Student: How does a nanobody grip a site where aromatic and aliphatic side chains lie among polar groups and positive charges? The target is a DUF6922 domain-containing protein from the Microgenomates group.

Target sequence: MSNQTLPEYVTKYFWGDDLSQLSLENNESYIVQTILNIGDQQAVKWLLSAVDRSSIINRLPQLKLTPQSANFWNIYLS

Starting nanobody: QVQLVETGGGLVQPGGSLRLSCTASGFSSGLLAMTWYRQAPGKQRELVAVIDLLGPSINYTDSVRGRFTISRDNTKNMVYLQMNSLKPEDTAVYYCNVFGSSSWGQGTQVTVSS

This is the structural model for those sequences.
């Protein structure tokens, strides 16, 4: 199952990107990292429904998260 | 806007118990999570406990697992933190919050000292 369209409440975090080329299929780590660091509740809910929780958990050690985001997400997803 | 009021802190001996309460209001519907954080002097605020409201899971930082219990009373918009077997290292100001809020309450001081 994939969601091919990024909603506007998600794409607002990707200023400077070519939105026609931005997709979960090609940019999953980048999108996950960005939303976990700066996404609001709506964007985060979208991410958690669009990407498997286990995929996010497996990526966490490799993501460049702020200390605050890393503290929250490592506990929340544990 | 989001308003948070923490109560229930106090001075307690090691091994003792306290129950913290939080009234949270002004948040949007469909809230993802409710949390307790703490901040000791000179340290960064750290997450202690979280209730995931999208799925029925509860998670804790390792140092409090088995001693602290977060819970929620849906009928009163209240969140609680039951703290048992308290240790001096639990001394901190405790804050509740909701996911996505940049607003913080004044917190409630917990001091564990013999």
């Amino acid at each position: 199952m994939s969601n091919q369209t990024l909603p506007e409440y998600v794409t607002k975090y990707f200023w400077g990107d070519d939105l026609s080329q931005l997709s979960l299929e090609n940019n999953e780590s980048y999108i996950v990292q960005t939303i976990l660091n700066i996404g609001d509740q709506q964007a985060v809910k979208w991410l958690l429904s669009a990407v498997d929780r286990s995929s996010i958990i497996n990526r966490l050690p490799q993501l460049k998260l702020t200390p605050q985001s890393a503290n929250f997400w490592n506990i929340y997803l544990s | 806007q989001v308003q948070l009021v923490e109560t229930g802190g106090g001075l307690v001996q090691p091994g003792g118990s306290l129950r913290l309460s939080c009234t949270a209001s002004g948040f949007s519907s469909g809230l993802l999570a409710m949390t307790w954080y703490r901040q000791a002097p000179g340290k960064q605020r750290e997450l202690v406990a979280v209730i995931d409201l999208l799925g029925p899971s509860i998670n804790y930082t390792d140092s409090v697992r088995g001693r602290f219990t977060i819970s929620r009373d849906n009928t009163k918009n209240m969140v609680y933190l039951q703290m048992n077997s308290l240790k001096p290292e639990d001394t901190a100001v405790y804050y509740c919050n909701v996911f996505g809020s940049s607003s913080w309450g004044q917190g409630t001081q917990v001091t564990v000292s013999s």

Tutor: It has to cover the greasy surface while finding partners for the polar groups. All structures and binding outcomes here are computed predictions, with no experiment behind them. Numbering is sequential along each chain, not by an antibody scheme, and substitutions are always in the binder.

Student: What does S28E/S29L do? Both CDR1 serines only graze target Q41.

Tutor: Predicted binding is essentially unchanged, so the start remains the parent sequence, the best so far. E28 hydrogen-bonds to Q41, apparently for little benefit, and L29 stays peripheral.

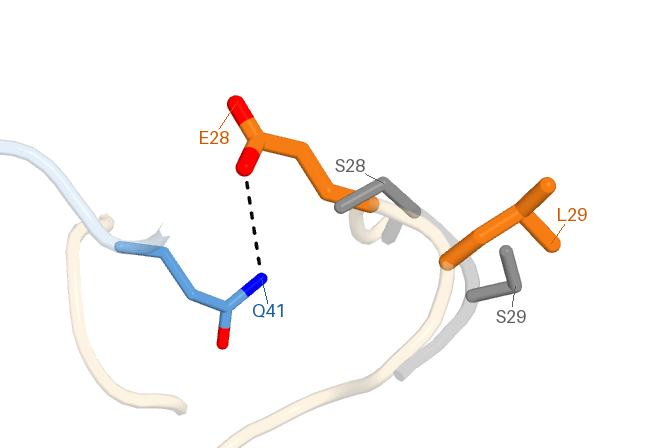
S28E/S29L beside target Q41, with old side chains gray, new ones orange and target residues blue. In every panel, a dashed line is a polar contact in that particular model; some don't hold up in repeat predictions, and the text doesn't count them.

Student: And G30D/S102N? G30's backbone hydrogen-bonds to target K45, while S102 in CDR3 has no lasting contact.

Tutor: The calculation favors this variant, which becomes the parent sequence. D30 adds a salt bridge to K45 and a backbone bond to target Q41. N102 stays unengaged, so the aspartate is the likelier contributor, though it isn't tested alone.

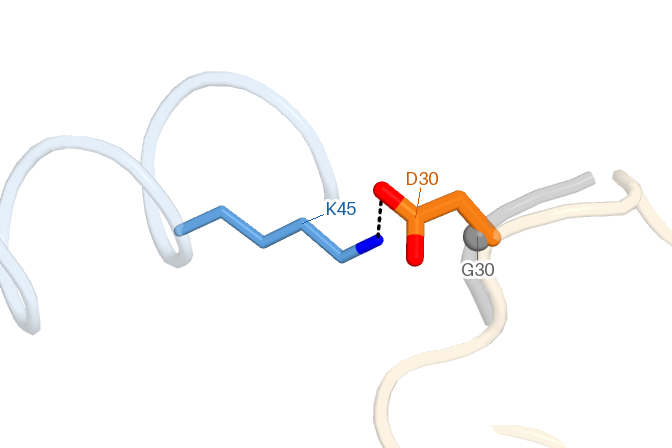
G30D beside target K45.

Student: In CDR2, D52 pairs with target R53 and both bonds to and rests against Y76. N59 contacts target I75, Y76 and S78. What about D52K/N59T?

Tutor: Predicted binding is much weaker. K52 and T59 reach the target's backbone, but the salt bridge and the S78 bond disappear. Lysine near R53 probably adds repulsion.

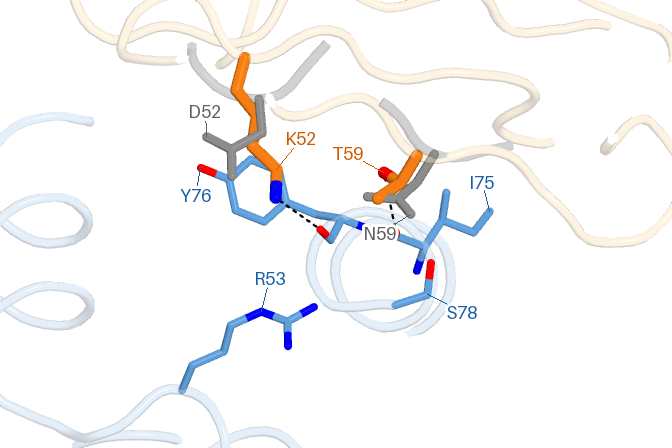
D52K/N59T with target R53, I75, Y76 and S78.

Student: How does S28I/D30L/T35S/F99W fare? S28 now bonds to target Q41, D30 pairs with K45, and T35 brushes F72. F99 in CDR3 sits against target Q41, V44, F72 and W73.

Tutor: The modelled interface deteriorates sharply. W99 occupies the same patch and S35 still brushes F72, but I28 disengages and the salt bridges to target K45 and R53 vanish. Those polar losses may matter, although the substitutions can't be separated.

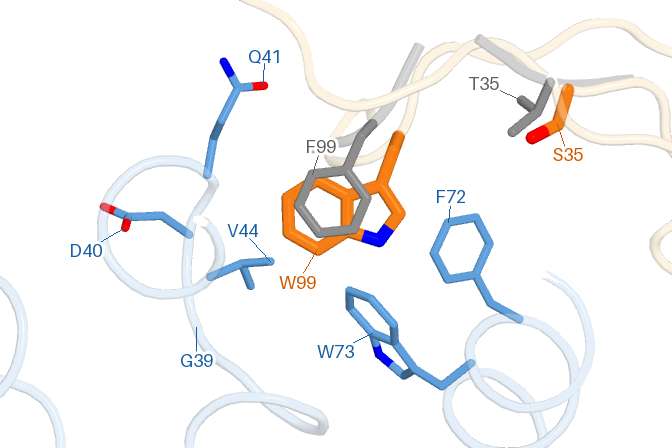
F99W and T35S with target G39, D40, Q41, V44, F72 and W73.

Student: What about L31T/G55S? L31 skims target Q41 and K45, and G55 has no regular partner.

Tutor: Predicted binding is stronger, and both substitutions carry forward. T31 touches little, but S55 hydrogen-bonds to target R53, while binder D30 and L32 gain bonds to Q41 and Y76, respectively. Either the new hydroxyl contact or a better-seated CDR1 could be responsible.

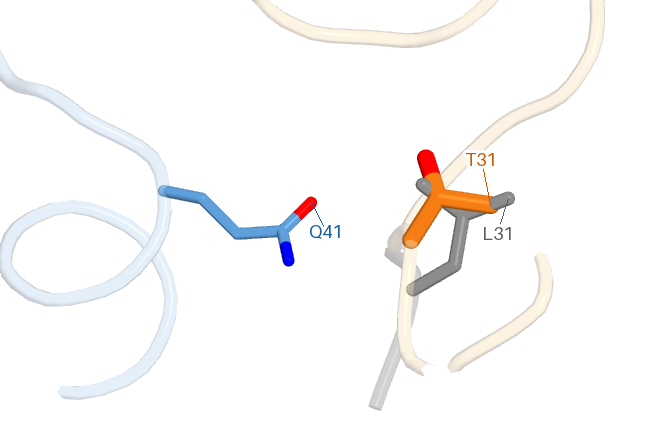
L31T beside target Q41.

Student: And D52N/L53F? D52 has its salt bridge to target R53, and binder L53 just reaches target Y76.

Tutor: The calculation strongly disfavors it. N52 keeps the Y76 contacts but loses the salt bridge, F53 finds no partner, and binder S55 releases R53. Asparagine is shaped like aspartate, which suggests that charge matters, though F53 may share the blame.

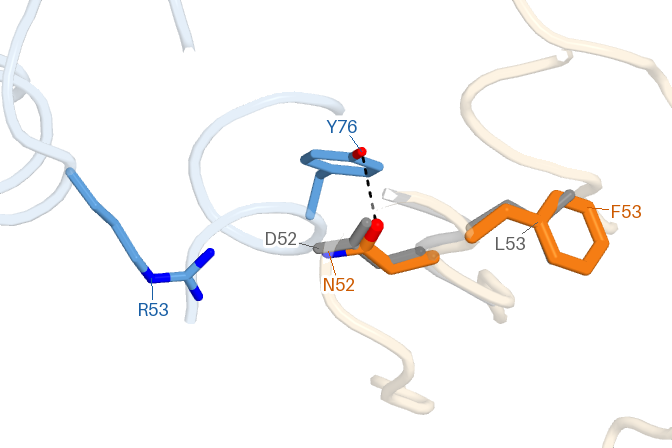
D52N/L53F with target R53 and Y76.

Student: What happens with T35I/N59Y? T35 lies lightly against target F72, while N59 rests on I75 and bonds to S78 and the Y76 backbone.

Tutor: This variant is far less likely to bind, by the model. It has no reliable placement, so its contacts can't explain why. The larger side chains may simply not fit.

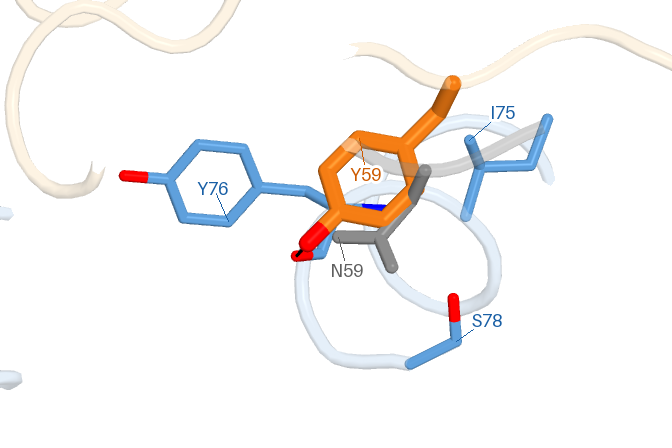
N59Y with target I75, Y76 and S78.

Student: D30F/D52E changes the partners of target K45 and R53. What follows?

Tutor: Much weaker binding is predicted. E52 preserves the R53 and Y76 contacts, but F30 cannot form a salt bridge, and binder L32 and A33 lose some of their hold on target Y76. A disturbed CDR1 is plausible, whether from the ring or the longer acid.

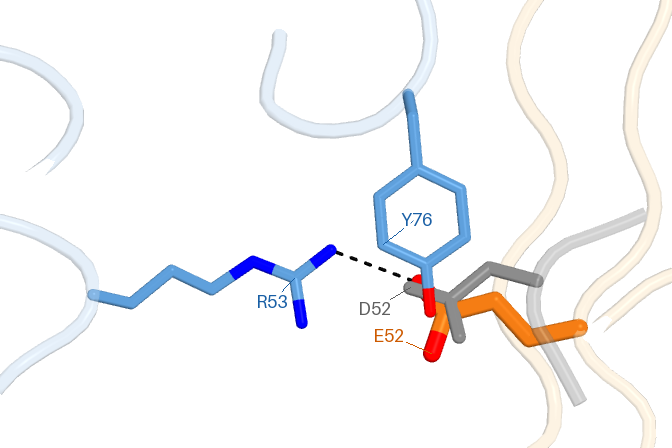
D52E with target R53 and Y76.

Student: And I58Q/G100R, in CDR2 and CDR3? Neither old residue consistently meets the target.

Tutor: The prediction is about level, so the parent sequence stays. Q58 remains unengaged, while R100 hydrogen-bonds to the backbone of target I35, L36 and G39. Losing the bonds from binder L32 to Y76 and S55 to R53 may offset that gain.

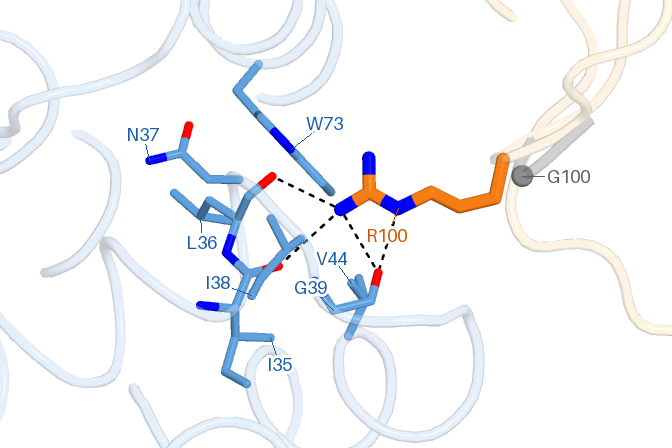
G100R with target I35, L36, N37, I38, G39, V44 and W73.

Student: What of L32Y/L54Q? L32 nestles among target Q41, V44, K45 and Y76, and L54 leans on K45.

Tutor: The modelled interface deteriorates badly. Y32 reaches target L48 but leaves Y76, and Q54 hardly meets K45. Tyrosine is probably too bulky to sit as leucine does.

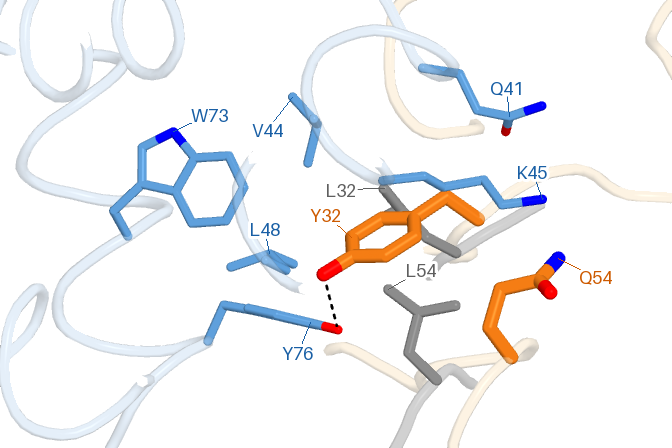
L32Y/L54Q with target Q41, V44, K45, L48, W73 and Y76.

Student: How about D52L/N59I, replacing the polar partners of target R53, Y76 and S78?

Tutor: It is heavily disfavored by the calculation, and no dependable binding arrangement emerges. Hydrocarbon side chains can't supply those hydrogen bonds or the salt bridge, which is the likely cost.

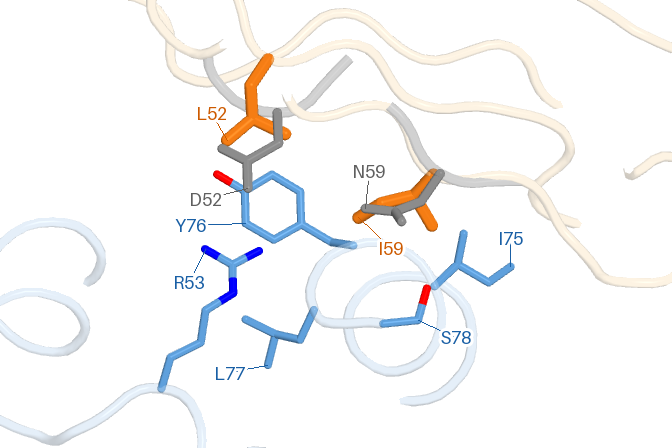
D52L/N59I laid onto the parent sequence's pose, with target R53, I75, Y76, L77 and S78.

Student: And D52Y/F99L? D52 engages target R53 and Y76, and F99 covers the patch around V44, F72 and W73.

Tutor: Predicted binding falls steeply. The complex is too uncertain to read, though removing both an acid and a well-packed ring could account for it.

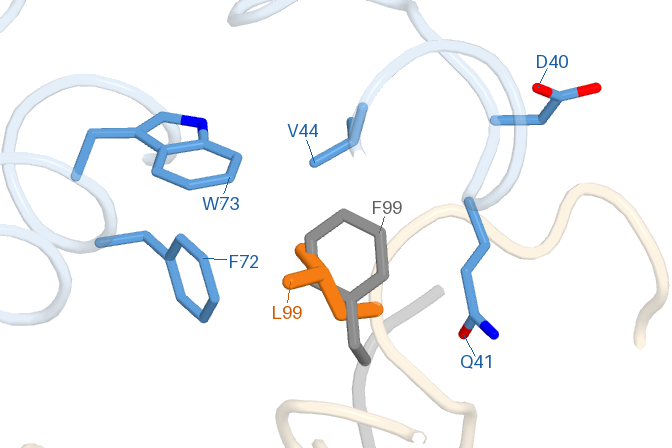
F99L with target D40, Q41, V44, F72 and W73.

Student: What does D30E/F99D do? D30 bonds to target Q41 and K45, and F99 lies on that same patch.

Tutor: By the model, binding becomes much less likely, with no trustworthy pose. E30 keeps its charge, so the stronger suspect is D99, which would bury a carboxylate against nonpolar surface.

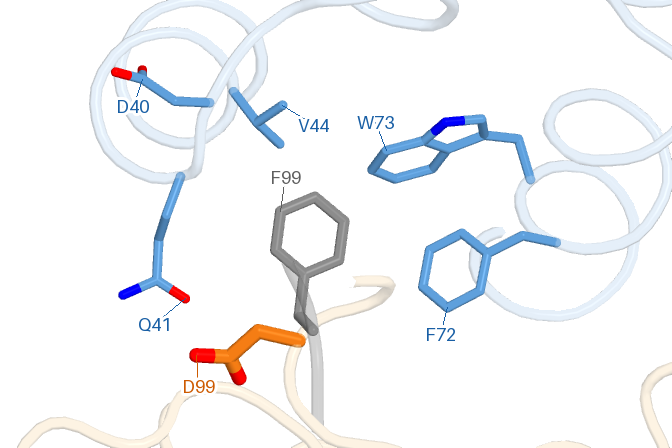
F99D laid onto the parent sequence's pose, with target D40, Q41, V44, F72 and W73.

Student: And A33M/F99W? A33 touches target Y76, while F99 meets Q41, V44, F72 and W73.

Tutor: The calculation disfavors it by a wide margin. W99 keeps those partners and M33 adds F72, but binder L32 loses Y76. The added bulk may displace a useful neighbor.

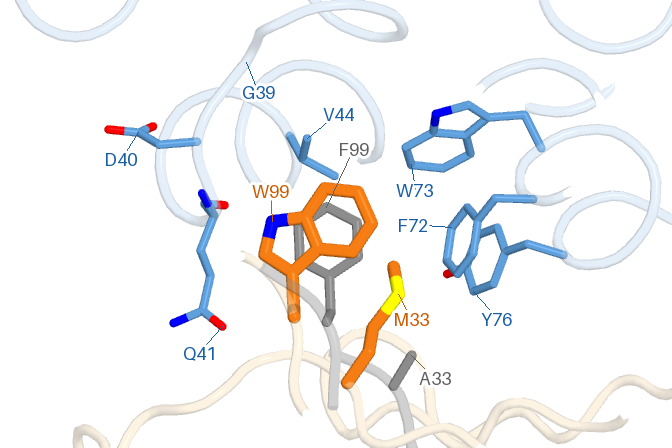
A33M/F99W with target G39, D40, Q41, V44, F72, W73 and Y76.

Student: What about L54E/P56E/S57K/G100R? Of the old residues, only L54 has a steady contact, with target K45.

Tutor: The modelled interface improves, making this the parent sequence. R100 bonds to the backbone of target I35, L36 and G39 and lies against I38. E54 and E56 are unengaged, K57 sits near the like charge of target R53, and binder D30 loses its salt bridge. Arginine suits backbone carbonyls, but it brings no net gain alongside I58Q, so the contacts only partly explain this result.

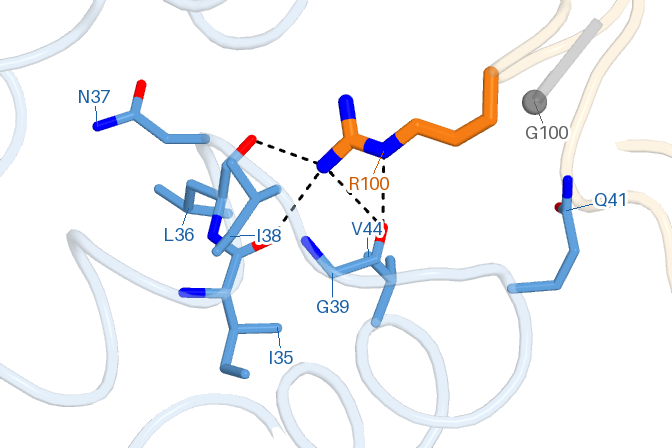
G100R with target I35, L36, N37, I38, G39, Q41 and V44.

Student: How does T31N/A33I do? T31 now rests on target Q41, and A33 grazes Y76.

Tutor: Predicted binding is weaker. Both new residues make backbone bonds to Q41, but binder D30 and L32 lose theirs to K45 and Q41. The branched isoleucine may shift the loop.

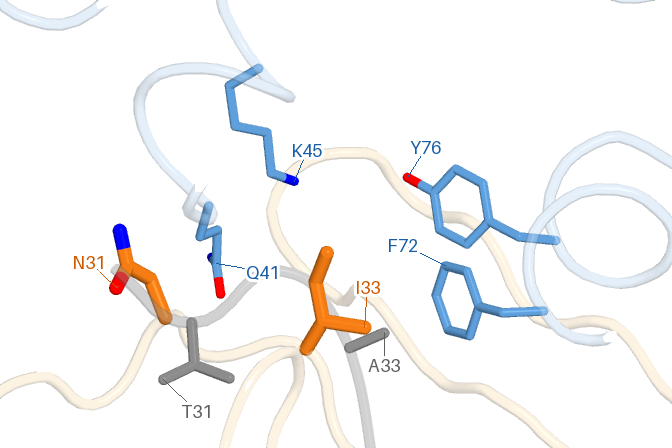
T31N/A33I with target Q41, K45, F72 and Y76.

Student: And D30H/F99W? D30 contacts target Q41 and K45, while F99 bonds through its backbone to Q41 and covers V44, F72 and W73.

Tutor: The model finds it less likely to bind. H30 bonds to Q41 but leaves K45, and W99 spreads onto target D40 and Q41. Binder L32 gives up some contacts, as in every W99 variant, which hints at crowding.

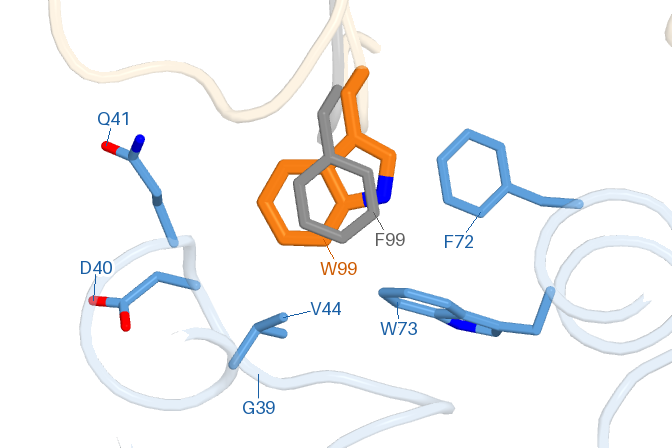
F99W with target G39, D40, Q41, V44, F72 and W73.

Student: Which design is best overall?

Tutor: The one carrying G30D/L31T/L54E/G55S/P56E/S57K/G100R/S102N. Its predicted binding is much stronger than the start's, and its interface is modelled with confidence.

Final sequence: QVQLVETGGGLVQPGGSLRLSCTASGFSSDTLAMTWYRQAPGKQRELVAVIDLESEKINYTDSVRGRFTISRDNTKNMVYLQMNSLKPEDTAVYYCNVFRSNSWGQGTQVTVSS

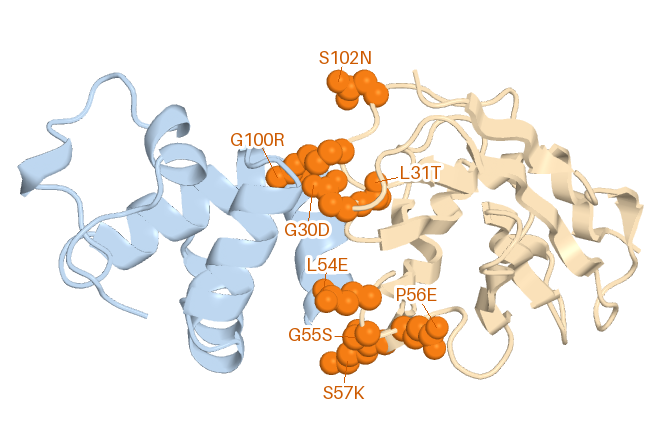
The final complex, with the target pale blue, the binder pale orange and side chains that differ from the start as orange spheres.

Student: So what does this target want from a binder?

Tutor: The predictions favor a snug hydrophobic core, with binder L32, V50, F99 and framework L47 covering target V44, F72, W73, I75 and Y76. Around it they favor polar side chains: aspartate at 52 bonding to target Y76 near R53, asparagine at 59 reaching Y76 and S78, and aspartate at 30 near K45, although neither salt bridge persists in the final model. Small polar residues at 31 and 55 accompany a gain, as does arginine at 100, reaching the target's backbone, when CDR2 also gains charged residues.

They disfavor variants that enlarge binder positions 32 or 33, or replace D30, D52, N59 or F99, even with close relatives. Because substitutions always come in groups, each preference is an inference, but the pattern argues against adding contacts at the expense of the existing core.